A binder for this site on the ester cyclase from Mycolicibacterium fortuitum had to cover mixed chemistry: a methionine-bearing helix, strands offering both hydrophobic side chains and backbone hydrogen-bonding groups, and an acidic loop. The problem was to cover the greasy patches without stranding the polar groups between them. All structures and outcomes here were computed by a structural model, and though plausible, they were not verified by measurement.

Target sequence: MPPKVVDWMSSFMRAFPDMQHRPFQILADDDQAAFLIEITGNHTGSLALSDGNVLPPTGRALKLTISEFWKFTEGKVSEYRVIYDRIEFLAQIGIDAVPAAQ

The starting design, a helical minibinder of 79 residues and the first running best: SFAELMKEYAKRRVKNLKDFLKKNERNKKARELIEYIIAAYEKVIKFLSGPDVEDLSDEELVARYFEYLLGLAAFLNQQ

The two are predicted to dock like this:
């Protein structure tokens, strides 16, 4: 199992302790669901970045649309995947993610 | 605590899924799958409300969170 994904989720929970996931669209099949979700929250905790640096809280508000994919086996969740625009996320919390321009 | 952050996160997920479920009455399959997700989060919440949580490290808490959320799939790395 991917420990890096687990580390990212726990970092988000600490960085945005008031984070809300508000689904607004679903496509469902026999054993799969895909969601569009509005994420809101305030950056009030430290955020661990993928390069190992820690961003202190900025106080900035986050409002981001994400996708979630869920798979089910015998009526139980068997897969969970999140897809989001990382450049948009970082920009909203004040991080310039345009690496070649630096 | 981190356990409390995880519990409140899972509670918010459940509340918002239940609210979405009320608005999405037209699709029976979607309702069924959303209810499976809610049940998974409620197992997470039950674990996080139990007595053994204080003795677990943050890493152990995250592993248990995914164990309850994803069932057996979360432990493939351990085999």
């Amino acid at each position: 199992m991917p420990p890096k994904v687990v580390d990212w989720m726990s970092s988000f929970m600490r960085a945005f302790p008031d984070m809300q996931h508000r689904p607004f669209q679903i496509l469902a099949d026999d054993d799969q669901a895909a969601f569009l979700i509005e994420i809101t929250g305030n950056h009030t905790g430290s955020l661990a970045l993928s390069d190992g640096n820690v961003l202190p809280p900025t106080g900035r508000a986050l409002k981001l649309t994400i996708s979630e994919f869920w798979k089910f086996t015998e009526g139980k969740v068997s897969e969970y995947r999140v897809i989001y625009d990382r450049i948009e996320f970082l920009a909203q919390i004040g991080i310039d993610a345009v690496p070649a321009a630096q | 605590s981190f356990a409390e952050l995880m519990k409140e996160y899972a509670k918010r997920r459940v509340k918002n899924l239940k609210d979405f479920l009320k608005k999405n009455e037209r699709n029976k399959k979607a309702r069924e799958l959303i209810e499976y997700i809610i049940a998974a989060y409620e197992k997470v919440i039950k674990f996080l409300s139990g007595p053994d949580v204080e003795d677990l490290s943050d890493e152990e808490l995250v592993a248990r969170y995914f164990e309850y959320l994803l069932g057996l799939a979360a432990f493939l790395n351990q085999q």

## Candidate 1: R12K, K29W, F66Y

On binder helix 1, R12 hydrogen-bonded to the backbone of target P17 and M19. K29, on helix 2, bonded to the backbone of target D30, and F66, on helix 3, touched target M9. The mutations left the design a weaker predicted binder.

K12 kept only the P17 bond, W29 lay against the acidic loop without bonding to it, and Y66 additionally reached target M1. Lost backbone bonds may have contributed, since lysine cannot bridge carbonyls as readily as arginine, but no mutation was isolated.

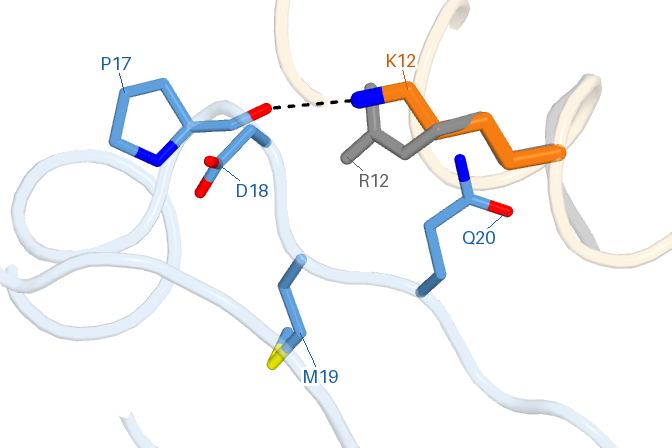
R12K beside target P17, D18, M19 and Q20, with the old side chain gray, the new one orange and target residues blue. Here and below, any dashes link polar atoms that lie close in one sampled model; the text follows the consensus of the predictions, so the two can differ.

## Candidate 2: R13D

Binder R13, on helix 1, rested against target H21 and formed a salt bridge with target E68. The R13D complex was predicted to hold about as tightly as the running best.

D13 gave up the bridge but hydrogen-bonded to H21, which may have offset the loss.

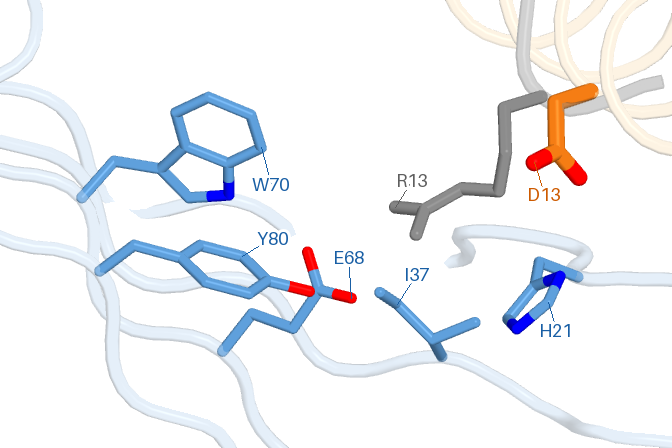
R13D with target H21, E68, W70 and Y80.

## Candidate 3: A30V, Y36W, F66M

On binder helix 2, A30 touched target I26, and Y36 met target F72 and G75. Binder F66 lay on target M9. Versus the running best, the variant was predicted to bind equally well.

The pose shifted. V30 extended to target L27 and A28, W36 moved to target V77, and M66 touched target M1 and M9. These positions seemed to accept other nonpolar shapes, though gains and losses could have cancelled.

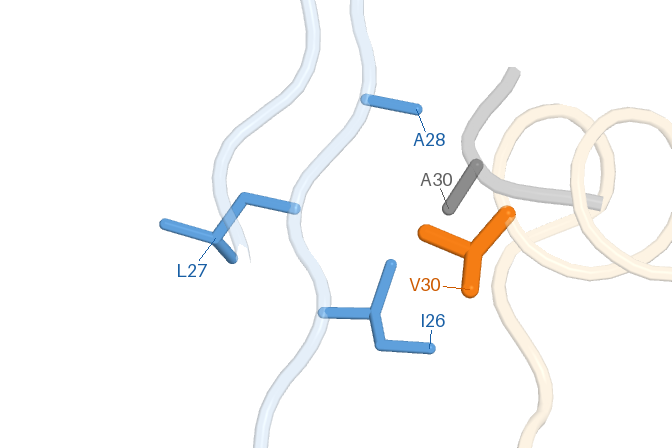
A30V with target I26, L27 and A28.

## Candidate 4: R13E

Binder R13, the partner of target H21 and E68, became glutamate. Modelled in complex with the target, R13E was seemingly no different as a binder.

The pose shifted, and E13 hydrogen-bonded to H21. With both acids tolerated, the E68 salt bridge appeared dispensable, at least while H21 had a partner.

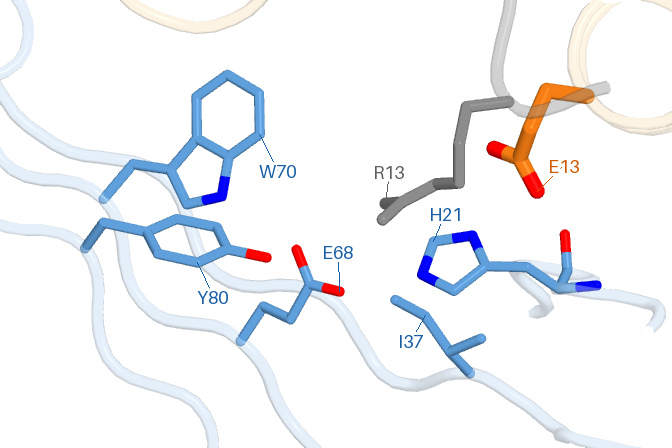
R13E with target H21, E68, W70 and Y80.

## Candidate 5: L70A

L70, on binder helix 3, lay against target E79 and Y80. The L70A variant was expected to bind about as strongly as the running best.

A70 touched target V77 instead. The leucine's bulk probably contributed little here.

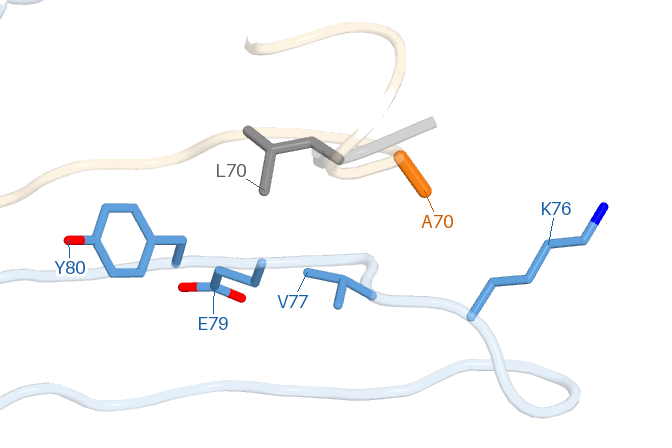
L70A with target K76, V77, E79 and Y80.

## Candidate 6: V62H

V62, on binder helix 3, contacted V6 of the target helix. With V62H, predicted affinity stayed about where it was.

H62 kept that contact and hydrogen-bonded to target S10. The new bond may only have repaid the cost of taking polar groups out of water.

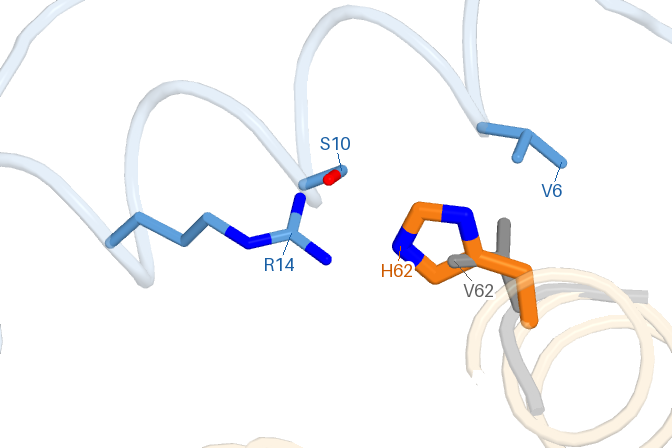
V62H with target V6, S10 and R14.

## Candidate 7: Y65Q, F66Y, A74M

Binder Y65 and F66 both covered target M9, while A74, on helix 4, had no steady target contact. The mutations left a binder predicted to be weaker.

Q65 only grazed target M9 and M13, Y66 left M9 for target M1, and M74 made a backbone-to-backbone bond with target G75. Uncovering M9 was a plausible cost. F66Y had now appeared in two weaker predictions, though never alone.

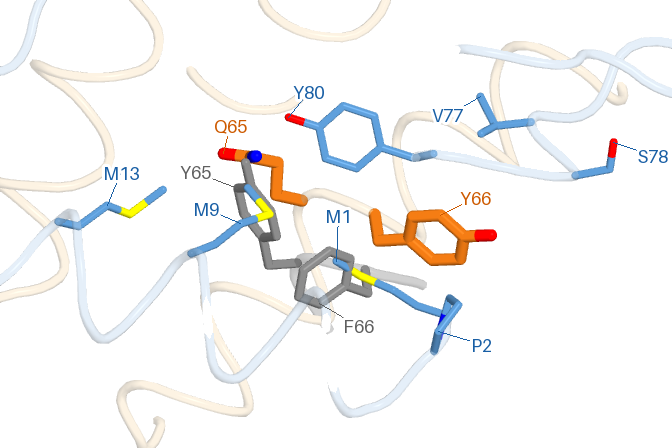
F66Y and Y65Q with target M1, M9, M13 and Y80.

## Candidate 8: F2Q, Y9L, Y65F

On binder helix 1, F2 lay across target S10, M13 and R14, and Y9 touched target M13 and hydrogen-bonded to target H21. Binder Y65 met target M9. The mutant complex was computed to be about as tight as the running best.

Q2 hydrogen-bonded to R14, L9 merely brushed M13, and F65 had no steady contact. Binder L5 picked up M13, perhaps compensating, but the contacts did not really explain why so much loss was tolerated.

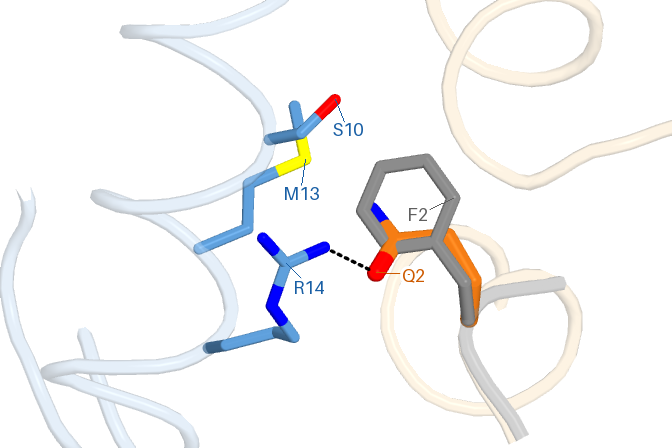
F2Q with target S10, M13 and R14.

## Candidate 9: F2L, A30M, A74L

Binder F2 covered target S10, M13 and R14, binder A30 touched target I26, and binder A74 had no regular partner. Versus the running best, the variant bound worse in the prediction.

L2 lost R14, M30 still touched only I26, and L74 found no steady contact. Binder F20 also lost target F35. The larger side chains at 30 and 74 gained no partners, but the contacts did not single out a cause.

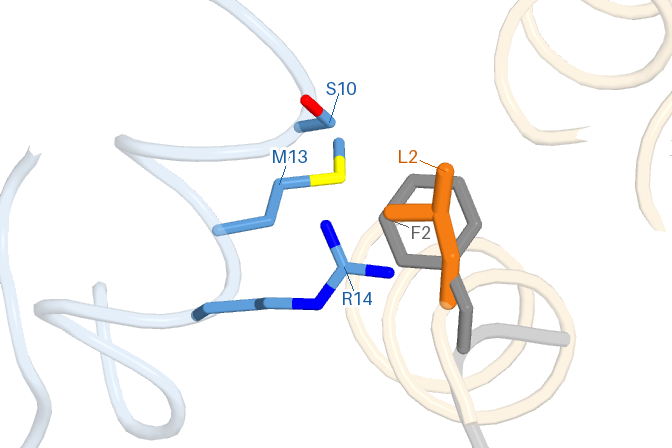
F2L with target S10, M13 and R14.

## Candidate 10: L33H

L33, on binder helix 2, sat against target Q32, A33 and F72, beside the acidic loop. Modelled with the target, L33H was seemingly a stronger binder, and it became the running best.

H33 kept A33 and F72 and added a hydrogen bond to the backbone of target D29. Histidine probably suited this boundary because its ring could lie against nonpolar groups while a nitrogen satisfied the loop backbone, which leucine could not do.

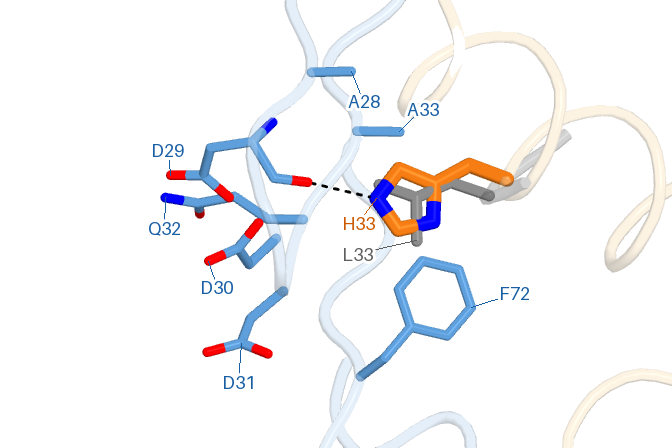
L33H with target D29, Q32, A33 and F72.

## Candidate 11: F2N, N16E, A30V

N16, on binder helix 1, hydrogen-bonded to target Q20 and the backbone of target H21. Binder F2 covered target S10, M13 and R14, and binder A30 touched target I26. The variant, built on L33H, was expected to bind far less strongly.

E16 kept the backbone bond but lost the one to Q20, N2 only bonded to R14, and V30 stayed on I26. Binder R12 also lost Q20. A30V and a polar residue at 2 had each appeared in tolerated combinations, so suspicion fell on N16E, whose carboxylate lacks asparagine's hydrogen-bond donor. It was never tested alone.

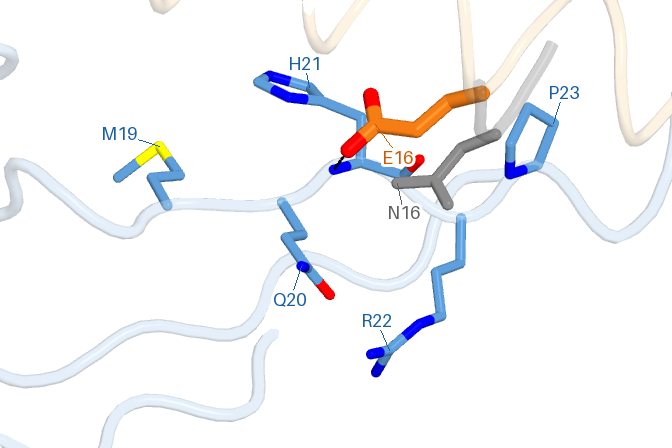
N16E with target Q20, H21 and R22.

## Candidate 12: F20L, A63E, Q78L

F20, on binder helix 1, covered target P23 through I26 and F35. A63, on helix 3, had no steady contact, and Q78, in the binder's terminal loop, touched target Y80 and bonded to its backbone. With these mutations, predicted affinity rose, and all were carried into the new running best.

L20 kept the phenylalanine's partners, E63 reached target V6, and L78 traded the hydrogen bond for nonpolar contact with target V5 and Y80. Better coverage of the target helix or an easier fit at 20 could have helped, but the credit could not be divided.

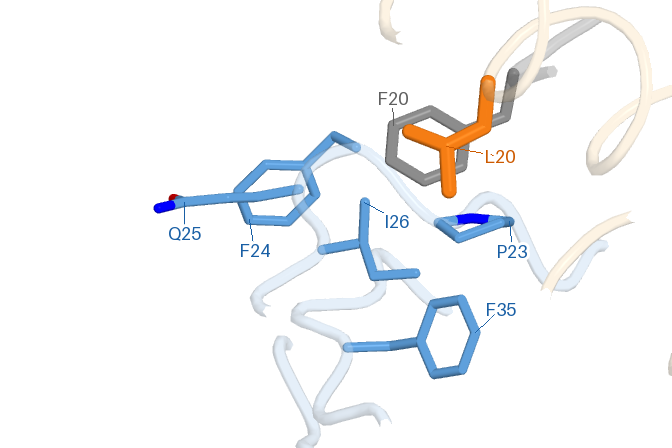
F20L with target P23, F24, Q25, I26 and F35.

## Candidate 13: K29V, V62L, A74D

In the running best, binder K29 formed a salt bridge with target D30, binder V62 touched target V6, M9 and S10, and binder A74 met target V77. The mutations left the design a weaker predicted binder.

V29 lost the bridge, L62 lost M9, and D74 had no steady contact. Binder E59 also lost a hydrogen bond to target S10. As with K29W, removing a positive charge beside the acidic loop may have hurt, though neither replacement was isolated.

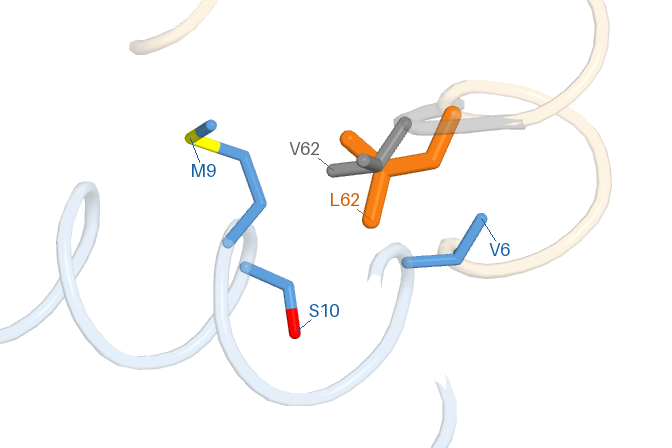
V62L with target V6, M9 and S10.

## Candidate 14: L20Y, A30G, E63L

Binder L20 covered target P23 through I26 and F35, binder A30 touched target I26, and binder E63 met target V6. The mutant complex was predicted to be looser than the running best.

Y20 bonded to the I26 backbone but lost F35, G30 scarcely reached the target, and L63 stayed on V6. The tyrosine hydroxyl may have drawn the ring away from F35, and glycine both removed a methyl contact and tends to destabilize helices. Either could have mattered.

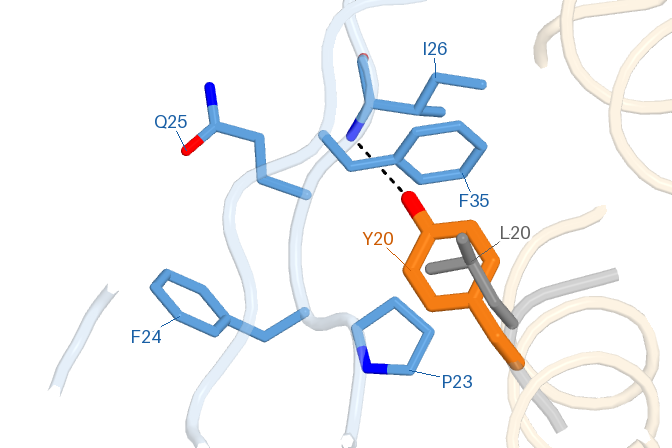
L20Y with target P23, F24, Q25, I26 and F35.

## Candidate 15: L5Q

L5, on binder helix 1, touched target M13 and P17. Versus the running best, L5Q was predicted to bind about equally well and was not kept.

Q5 retained P17 and hydrogen-bonded to the M13 backbone, apparently an even trade for the lost nonpolar contact.

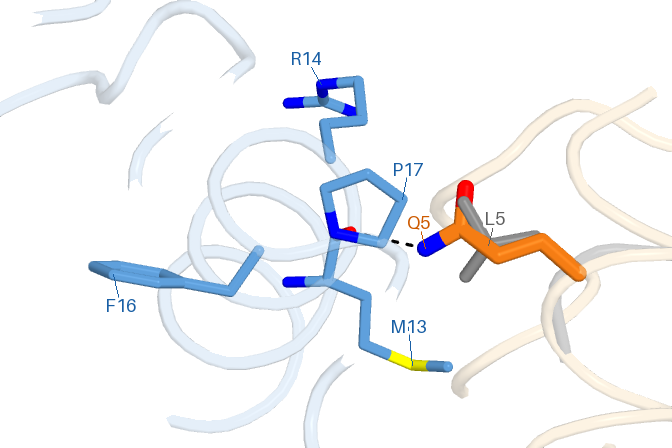
L5Q with target M13, R14, F16 and P17.

## Candidate 16: I34D

I34, on binder helix 2, lay against target I26. Modelled with the target, I34D was seemingly a far weaker binder.

The model could not place the variant reliably, so no new contacts could be read. A carboxylate facing I26, near target F35, would probably lose water without finding a partner, and aspartate might also have unsettled the binder's helix.

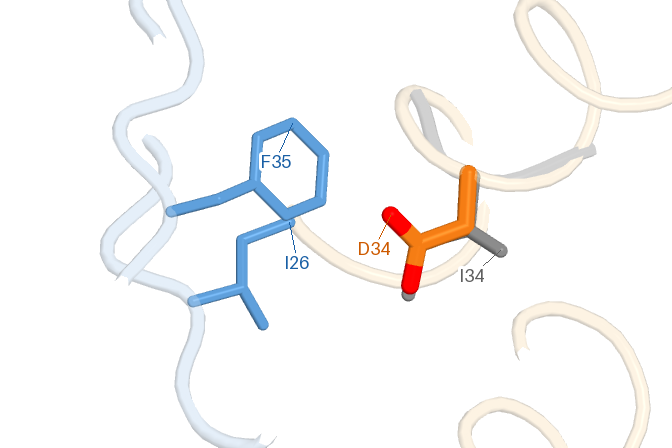
I34D laid onto the earlier design's pose, with target I26 and F35.

## What the predictions favored

The overall best was candidate 12, carrying F20L, L33H, A63E and Q78L. It had a confidently modelled interface and was predicted to bind far better than the start.

Final sequence: SFAELMKEYAKRRVKNLKDLLKKNERNKKAREHIEYIIAAYEKVIKFLSGPDVEDLSDEELVERYFEYLLGLAAFLNLQ

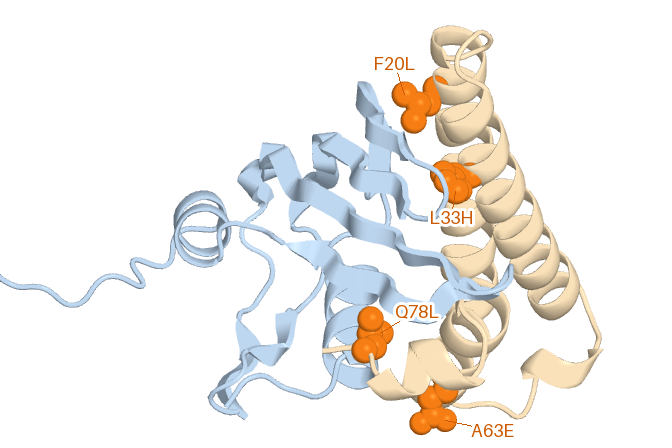
The final complex, with the target pale blue, the binder pale orange and side chains differing from the start as orange spheres.

The predictions favored nonpolar cover for the target's strands, with binder L20, A30, I34 and I37 over the patch around target I26, F35 and W70. Beside the acidic loop, they favored histidine at binder 33, the only improvement traced to a single mutation. Evidence from combined mutations supported keeping binder K29 near target D30, binder R12 and N16 as hydrogen-bonding partners for target P17 through H21, and binder Y65, F66 and L78 as cover for target M9, V5 and Y80.

Binder positions 5, 13, 62 and 70 each accepted quite different chemistry without predicted gain, and an added hydrogen bond was not enough by itself. The clearest thing to avoid was aspartate at binder 34. N16E, F66Y, L20Y with A30G, and loss of the lysine at 29 also warranted caution, although each appeared only alongside other mutations.